Mutating a nanobody against L-rhamnose mutarotase

The target was L-rhamnose mutarotase from Actinomycetes, possibly a single domain of it: MGVRKIDESTEDEGVDVERVCFTMRLKPERVADYLAAHETVWPEMLDALRETGWSDYSLFVDREEALVVGFLETDDFEGAIAAMNEREVNARWQATMAGFFAEETAPDRTMKRLTEYFRLRGGAEGSAERCCDPSAEGACDRGSHVTRPDQAS

The starting binder was this nanobody, numbered sequentially rather than by an antibody scheme: QVQLVESGGGLVQAGGSLRLSCAASGYTISSGIMGWFRQAPGKEREGVAAMLPSGGSTLYADSVKGRFTISRDKGKNTVYLQMDSLKPEDTATYYCAAMPFALPLLPLHHWGQGTQVTVSS

Predicted structure:
């Protein structure tokens, strides 16, 4: 049962950061429009994201599955959402996006937050690259080389 | 399940007034951005008014500023659009929208079925 001694990773003591990974499905016929809208995100919108705690905010897409995977780090995810909901620029952005997606929005387009079930912490080689929780289907991969050769000293 | 039901549309003469209502269920209207949009035949749907969750901040399209007022009643879980000094150009189907997660850059909207407003000369 305790095959991994996760306890040795009490180690985030210097940083209290919430790591968030989520998925959302788009309508397949709208994927191209969605991606095009992100090519010209307004500078004021980017500033609002930085001011409300969306660190390393990254959106990934699987075009064939119309699946968006998002990742960020934040001190407080619910607080970051609430702060963005109070920004006028975000309301204007959402109104613009609504024009592109005026068709009925299905409830299954709701964001689903995933649970992190494994994280490789940084070692002497430096910090691990940030990645989505592998438990999401097809979210992140590259775990085939997980053996750490530097256990000897 | 979020449902939004608009009402209060109809035929009115130019210069008249109407009040639209949007009753929400499955969603608390103070939890996110609520908005009114409109769509005239052959045109894209456009934003008319929005209300931020904190209850004091509102946004209006320039074409309706000073004539339209968005408001809400938390007890009835209902959002309103008071439309005064109506013009024939305001003729459209009006839609209520909820953006419960205003997740940045993501299109998470719930729409009502719409209510028709027709303003005659």
């Amino acid at each position: 049962m305790g095959v991994r001694k996760i306890d040795e990773s009490t180690e985030d003591e210097g940083v209290d950061v919430e790591r968030v990974c989520f998925t959302m499905r788009l309508k397949p016929e709208r994927v191209a429009d969605y991606l095009a809208a992100h090519e010209t995100v307004w500078p004021e919108m980017l500033d609002a994201l930085r001011e409300t705690g969306w660190s390393d905010y990254s959106l990934f897409v699987d075009r064939e599955e119309a699946l968006v995977v998002g990742f960020l780090e934040t001190d407080d995810f619910e607080g970051a959402i609430a702060a963005m909901n109070e920004r006028e620029v975000n309301a204007r952005w959402q109104a613009t996006m609504a024009g592109f997606f005026a068709e009925e929005t299905a409830p299954d387009r709701t964001m689903k937050r995933l649970t992190e079930y494994f994280r490789l912490r940084g070692g002497a080689e430096g910090s691990a690259e940030r990645c989505c929780d592998p438990s999401a289907e097809g979210a992140c991969d590259r775990g085939s080389h997980v053996t750490r050769p530097d256990q000897a000293s | 399940q979020v449902q939004l039901v608009e009402s209060g549309g109809g035929l009115v003469q130019a210069g008249g007034s109407l009040r639209l209502s949007c009753a929400a269920s499955g969603y608390t209207i103070s939890s996110g951005i609520m908005g009114w949009f409109r769509q005239a035949p052959g045109k894209e749907r456009e934003g008319v008014a929005a209300m931020l969750p904190s209850g004091g901040s509102t946004l209006y399209a320039d074409s309706v500023k000073g004539r339209f007022t968005i408001s809400r009643d938390k007890g009835k879980n209902t959002v309103y659009l008071q439309m005064d000094s109506l013009k024939p150009e305001d003729t459209a189907t009006y839609y209520c929208a909820a953006m419960p997660f205003a997740l940045p850059l993501l299109p998470l909207h719930h729409w009502g079925q719409g209510t028709q407003v027709t303003v005659s000369s």

Nothing was measured in the laboratory, and all structures and effects on binding are computed predictions.

The first mutant had isoleucine in place of Leu103 and alanine in place of Pro104, both in the binder's CDR3 loop. The pair was predicted to be neutral, so the starting design stayed. Ile103 kept leucine's contacts with target Ile81 and Met111 and added Phe22 and Trp54. Ala104, like proline, lay against target Leu49, Trp54 and Met84 and made a backbone hydrogen bond to Tyr57. This hydrophobic patch apparently accepted either pair of nonpolar residues.

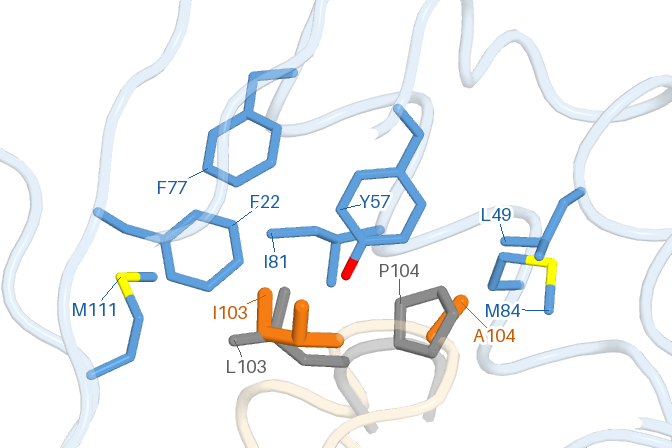
Isoleucine in place of Leu103 and alanine in place of Pro104 near target Phe22, Leu49 and Tyr57, with old side chains gray, new ones orange and target residues blue. In every panel, a dashed line is a polar contact in that particular model; some don't hold up in repeat predictions, and the text doesn't count them.

The next mutant had asparagine in place of Pro100, proline in place of Leu103 and tyrosine in place of His109, all in CDR3. Predicted affinity increased, making this the best design so far. Neither residue at 100 had a steady contact. Pro103 exchanged target Ile81 for Phe22 and Trp54, aromatic partners that suit a proline ring. Tyr109 lost histidine's contacts with target Met97 and Thr105, but hydrogen-bonded to the backbone of Ala98 as well as Gln94 and reached target Phe101. Which mutation mattered most was unresolved.

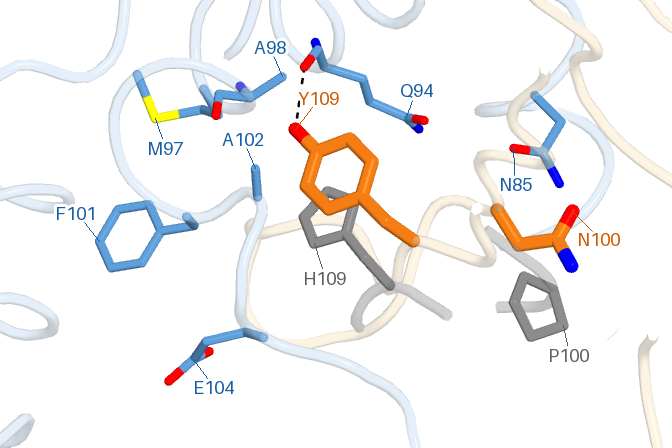
Tyrosine in place of His109 and asparagine in place of Pro100, with target Asn85, Gln94 and Ala98.

Asparagine in place of Ala102 and alanine in place of Pro104 followed, again in CDR3. This mutant was expected to be a stronger binder and became the best design so far. Asn102 only grazed target Met24, where alanine had made no steady contact. Ala104 settled against Met24 and hydrogen-bonded through its backbone to target Tyr34, while the bond to Tyr57 passed from binder position 104 to Pro103. The binder's Asn100 gained a bond to target Asn85. Removing a proline frees the backbone, which may have let this version of the loop reseat itself.

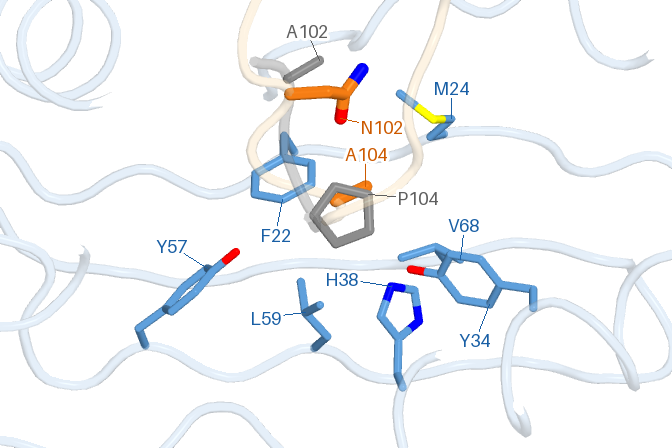
Alanine in place of Pro104 and asparagine in place of Ala102, with target Met24, Tyr34 and Tyr57.

Tyrosine in place of Asn102, tyrosine in place of Leu105 and isoleucine in place of His110, all in CDR3, were predicted to impair binding severely and were discarded. Tyr102 gained packing on target Met24 and Met111 and bonds to the target backbone. However, Tyr105 lost leucine's hold on target His38 and Leu59, and Ile110 lost the contact with target Pro107. The bulky rings may have displaced the loop, since the binder's Pro103 also lost its bond to Tyr57.

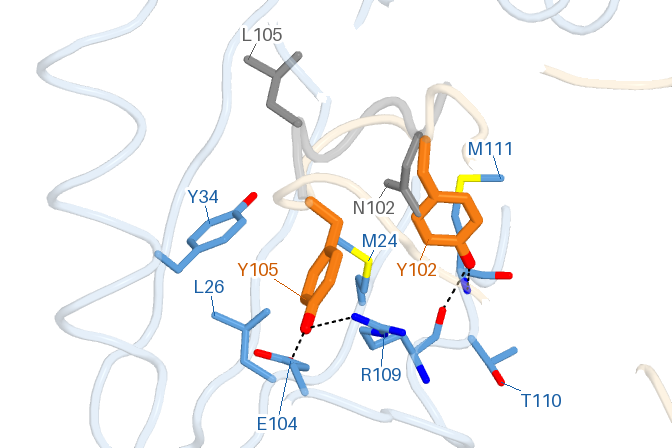
Tyrosines in place of Leu105 and Asn102, with target Met24, Tyr34 and Met111.

Another CDR3 mutant had glutamine in place of Asn100 and phenylalanines in place of Leu108 and Tyr109. Predicted affinity was essentially unchanged, and the mutations were not kept. Gln100 lost the hydrogen bond to target Asn85, and Phe108, like leucine, only brushed the surface. Phe109, lacking a hydroxyl, lost the bonds to the backbone of target Gln94 and Ala98 but packed against Ala98 and Phe101. In this setting, those polar contacts seemed dispensable.

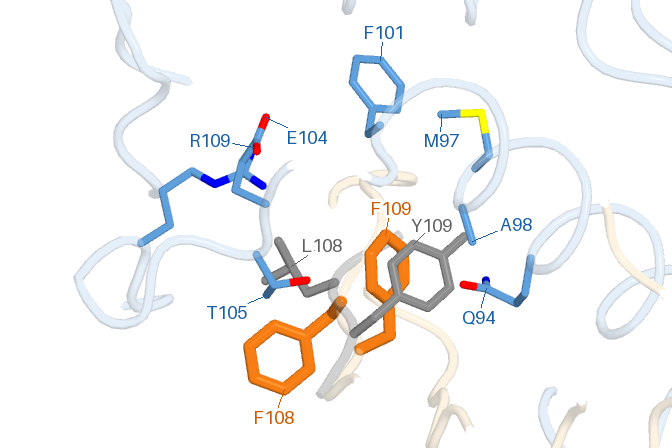
Phenylalanines in place of Tyr109 and Leu108, with target Gln94, Ala98 and Phe101.

Valine in place of Ile33 in CDR1, together with valine in place of Leu106 in CDR3, was predicted to be beneficial and gave a new best design so far. Val33 kept target Asn85 but lost Ala91, and Val106 kept Tyr34 but lost Met24 and Leu26. Elsewhere, the binder's Glu44 reached target Gly99 and its Phe101 reached Asn90. Smaller side chains may have let their neighbors settle, though the contacts do not clearly explain the gain.

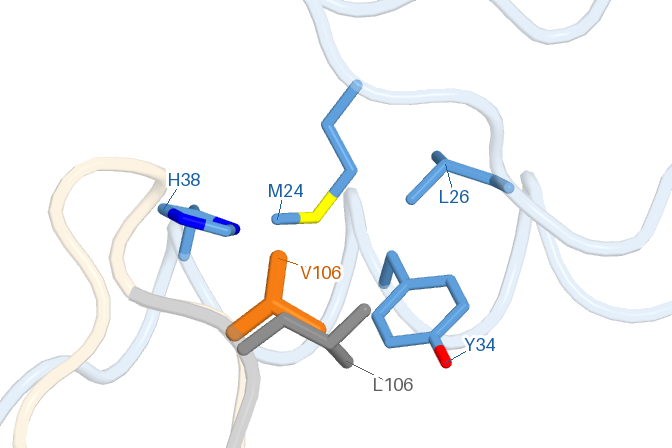
Valine in place of Leu106, with target Met24, Leu26 and Tyr34.

Next came isoleucine in place of Leu52 and tryptophan in place of Leu59 in CDR2, with glutamate in place of Tyr109. Predicted affinity decreased, and the mutant was set aside. Ile52 packed on target Glu86, which leucine had only skimmed, and Trp59 exchanged Glu88 for Arg92 and Ala95. Glu109 barely reached target Ala98, giving up tyrosine's hydrogen bonds and its packing on target Phe101 and Ala102. A carboxylate was probably ill suited to that largely nonpolar surface.

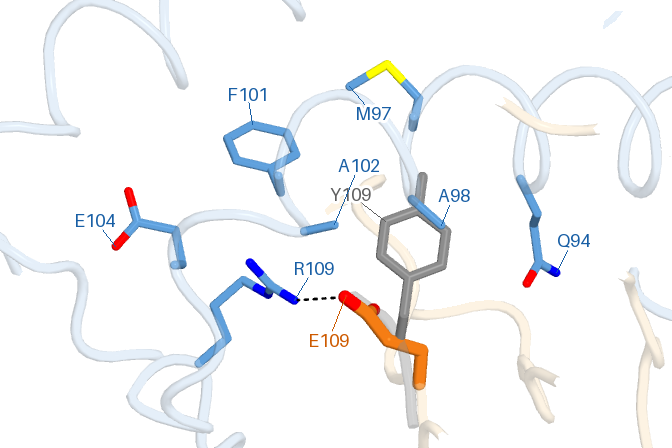
Glutamate in place of Tyr109, with target Ala98, Phe101 and Ala102.

A mutant with isoleucine in place of Pro103 and phenylalanine in place of Tyr109 was expected to be a much weaker binder and was dropped. Ile103 retained most of proline's pocket, exchanging target Ile81 for Leu72. Phe109 packed on target Gln94 and Ala98 without tyrosine's hydrogen bonds, and the binder's Leu105 lost its bond to His38. Because Phe109 had been tolerated earlier, the loss of proline's rigidity may have contributed, although this mutant did not separate the two effects.

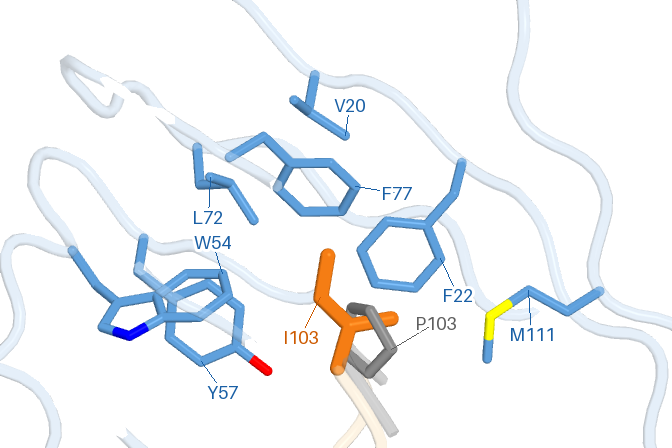
Isoleucine in place of Pro103, with target Phe22, Trp54 and Leu72.

Glutamine in place of Pro53 in CDR2 and phenylalanine in place of Asn102 were predicted to be strongly deleterious, so neither was retained. Proline had rested on target Asn85 and Glu86, whereas glutamine found no steady partner. Phe102 reached target Met111, beyond asparagine's light contacts, but the binder's Val33 lost Asn85 and its framework lost Ala95 and Gly99. As with Tyr102, added aromatic packing did not make up for losses elsewhere.

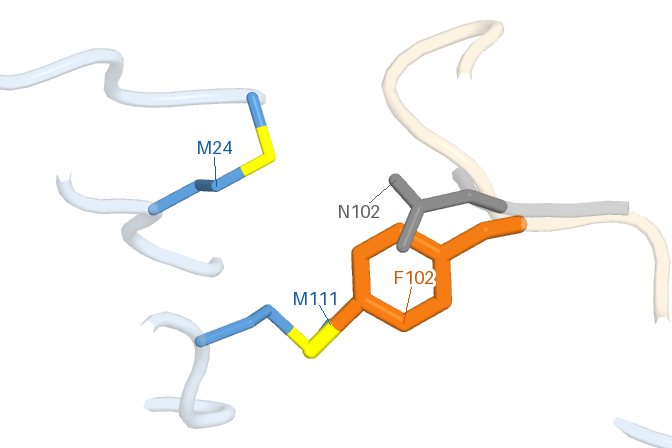
Phenylalanine in place of Asn102, with target Met24 and Met111.

With arginine in place of Ser54 in CDR2 and phenylalanine in place of Tyr109, predicted affinity fell, and the best design so far stood. Serine had hydrogen-bonded to target Glu86 through both backbone and side chain, and arginine replaced these bonds with a salt bridge. Phe109 again lost tyrosine's hydrogen bonds. A flexible, exposed salt bridge often gains little over solvation by water, which may be why the complementary charge did not rescue this mutant.

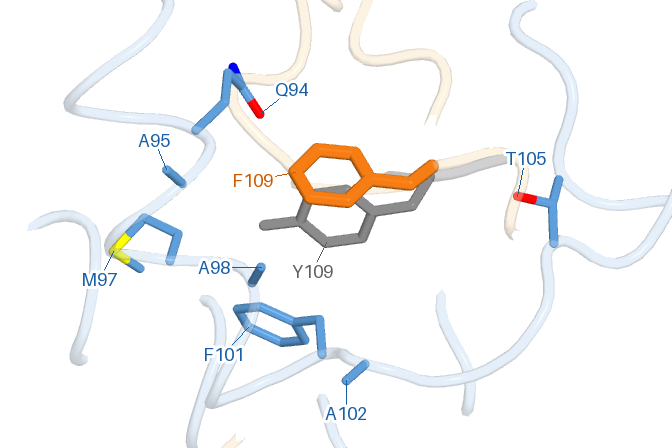
Phenylalanine in place of Tyr109, with target Gln94, Ala98 and Phe101.

Asparagine in place of Leu105 and phenylalanine in place of Leu108 were predicted to impair binding and were not adopted. Asn105 added a side-chain hydrogen bond to target His38 but lost leucine's packing on Val41 and Leu49. Phe108 kept target Met24 and Arg109 while exchanging Glu104 and Ala106 for Thr105. Since Phe108 had appeared in a neutral mutant, the likelier cost was trading nonpolar burial at 105 for a polar contact.

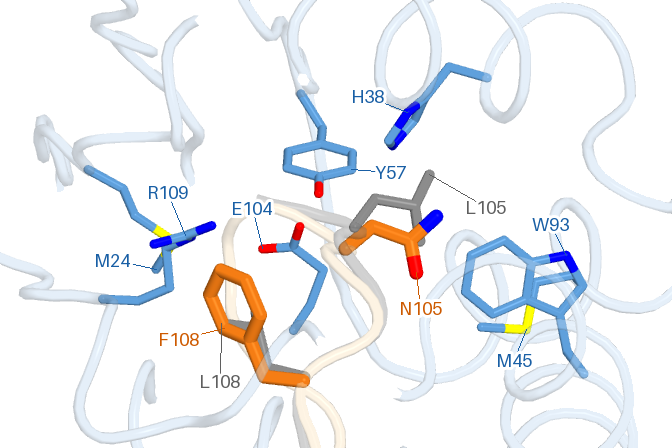
Asparagine in place of Leu105 and phenylalanine in place of Leu108, with target Met24, His38 and Arg109.

The mutant with aspartate in place of Asn100 and leucine in place of Ala104 was expected to be a weaker binder and went no further. Asp100 only grazed target Asn85 and Gln94, losing asparagine's packing and backbone bond. Leu104 shifted from target Met24 to Tyr34 and Val68. Its neighbors in the binder also suffered, with Pro103 losing Ile81 and Leu105 its bond to His38, which suggests crowding by the larger side chain.

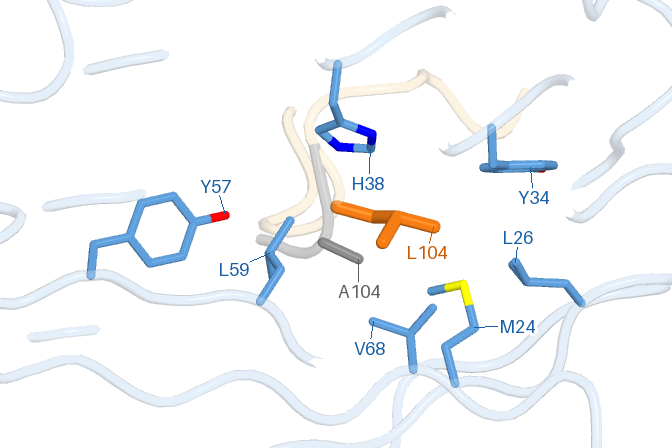
Leucine in place of Ala104, with target Met24, Tyr34 and Val68.

Isoleucine in place of Pro53 and arginine in place of Tyr109 sharply decreased predicted affinity and were rejected. Ile53 made no steady contact, and the adjacent Ser54 lost its backbone bond to target Glu86, suggesting that proline had shaped this turn. Of tyrosine's partners, Arg109 kept only target Ala98. A positive charge thus reproduced the ring's contacts little better than a negative one had.

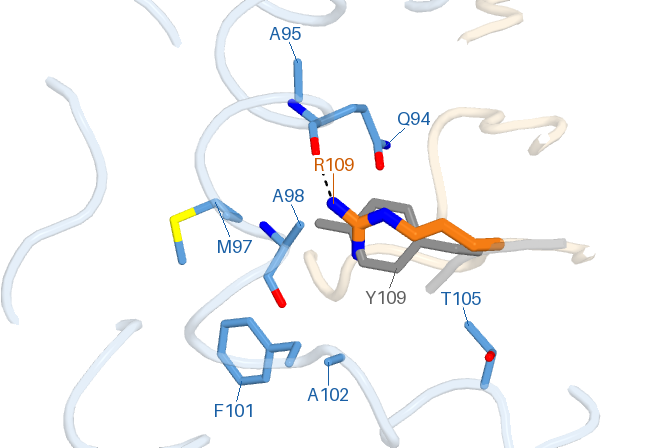
Arginine in place of Tyr109, with target Gln94, Ala98 and Phe101.

Histidine in place of Asn100, leucine in place of Ala104 and asparagine in place of Pro107, all in CDR3, were predicted to be highly deleterious and were left behind. His100 hydrogen-bonded to target Asn85 but lost the bond to Gln94, while Leu104 added target Leu59 and Val68. Pro107 had nestled against target Trp93, Met97 and Phe101, whereas asparagine merely brushed Gln94. Vacating that hydrophobic patch was a plausible cost.

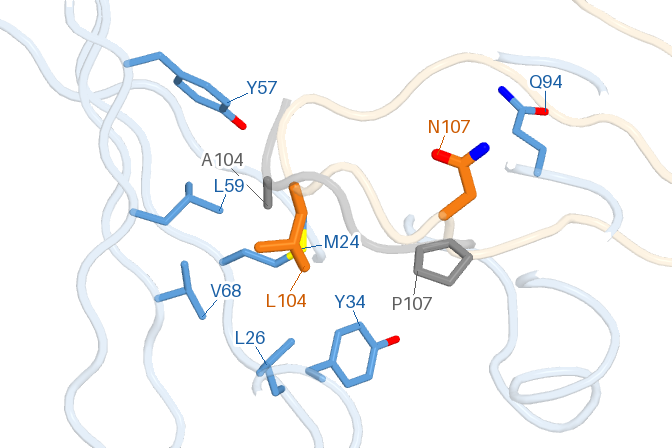
Leucine in place of Ala104 and asparagine in place of Pro107, with target Leu59, Val68 and Gln94.

Aspartate in place of Leu59 and valine in place of Phe101 in the binder caused a steep drop in predicted affinity and were not kept. No reliable pose emerged, so only the old contacts could be interpreted. Leu59 had rested on target Glu88, which could repel an aspartate. Phe101 had filled a pocket of target Met45, Leu49, Trp54, Met84 and Asn90 that valine is probably too small to span. Either change could have undone the complex.

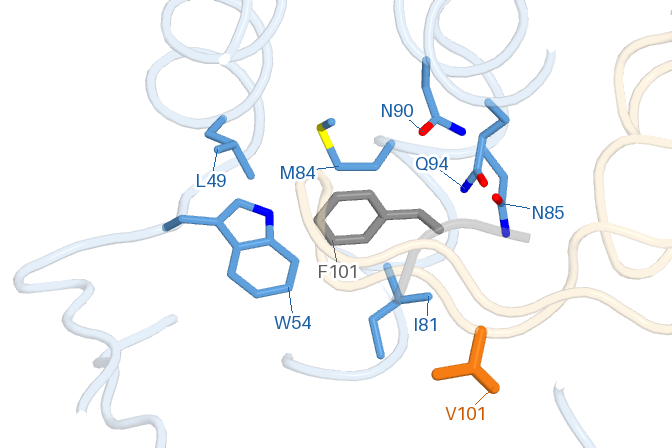
Valine in place of Phe101, laid onto the earlier design's pose, with target Leu49, Trp54 and Met84.

Isoleucine in place of Leu52, leucine in place of Pro103 and valine in place of Tyr109 gave what was expected to be a far weaker binder, and it was discarded. Ile52 again packed on target Glu86. Leu103 exchanged Ile81 for Leu72 in proline's pocket, and Val109 scarcely reached target Ala98 and Thr105. Losing the aromatic ring and the loop's rigidity together may explain the size of the fall.

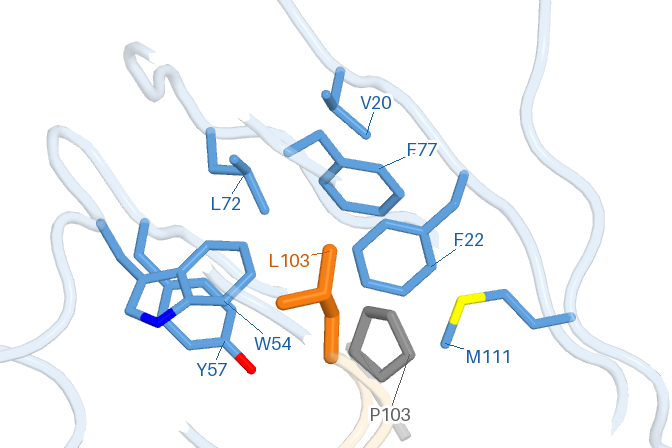
Leucine in place of Pro103, with target Phe22, Trp54 and Leu72.

Valine in place of Pro53, arginine in place of Ser54 and tyrosine in place of His110 were predicted to impair binding greatly, leaving the best design so far unchanged. Val53 lost proline's contacts, and Arg54 lay against target Glu86 with neither serine's hydrogen bonds nor a salt bridge. Tyr110 kept target Pro107 but lost Ala106. The disrupted CDR2 turn seemed the likelier cause.

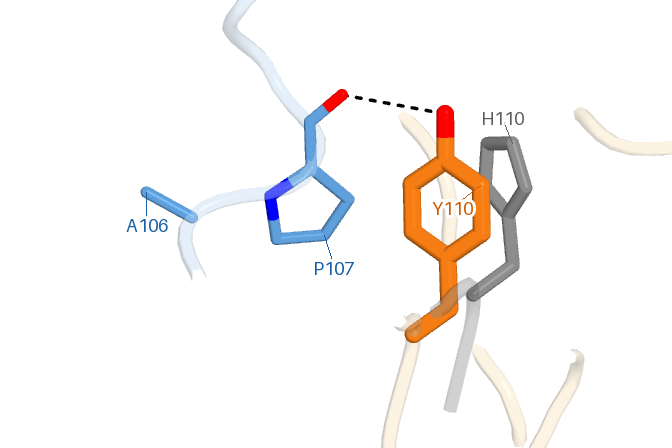
Tyrosine in place of His110, with target Ala106 and Pro107.

With tyrosine in place of Ser54 and serine in place of Met99 in CDR3, predicted affinity decreased markedly, and the mutations were dropped. Tyr54 packed on target Glu86 without hydrogen-bonding to it. Ser99 lost methionine's packing and backbone bond at target Gln94, and the binder's Val33 and Asn100 both came away from Asn85. The two changes may have loosened adjoining parts of the interface.

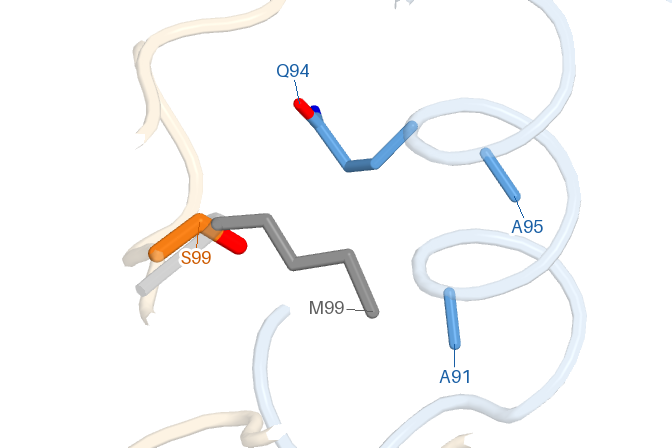
Serine in place of Met99, with target Ala91, Gln94 and Ala95.

The best design overall carried Val33, Asn100, Asn102, Pro103, Ala104, Val106 and Tyr109. It had a confidently modelled interface and was expected to be a much stronger binder than the starting nanobody.

Its sequence was: QVQLVESGGGLVQAGGSLRLSCAASGYTISSGVMGWFRQAPGKEREGVAAMLPSGGSTLYADSVKGRFTISRDKGKNTVYLQMDSLKPEDTATYYCAAMNFNPALVPLYHWGQGTQVTVSS

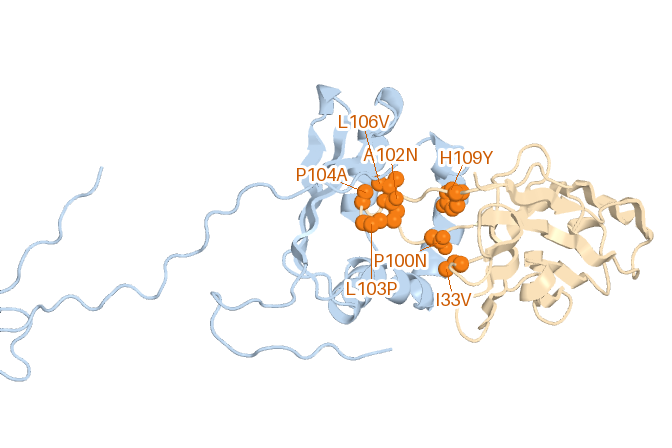
The final complex, with the target pale blue, the binder pale orange and side chains that differ from the start as orange spheres.

The predictions favored a CDR3 that fitted compact nonpolar side chains into the target's hydrophobic pockets, although every mutant combined changes and the preferences at single positions remain inferences. The binder's Phe101 supplied a large ring to target Met45, Leu49, Trp54 and Met84, and its Pro103 a rigid one to Phe22, Trp54 and Phe77. Position 104 suited a small alanine, 105 a leucine against target His38, Val41 and Leu49, and 106 a valine against Tyr34. The binder's Pro107 covered target Trp93, Met97 and Phe101, while 109 favored an aromatic ring over Ala98, preferably tyrosine with its bonds to the target backbone. Outside the pockets, the binder's Met99 and Asn100 held target Gln94, and its Pro53 and Ser54 held Asn85 and Glu86.

The predictions disfavored mutants that replaced the final design's prolines at 53, 103 or 107, put bulk at 54, 102 or 104, shrank 99 or 101, introduced polar side chains at 105, or put a charge at 109. New contacts seldom paid when they came at the expense of the existing fit.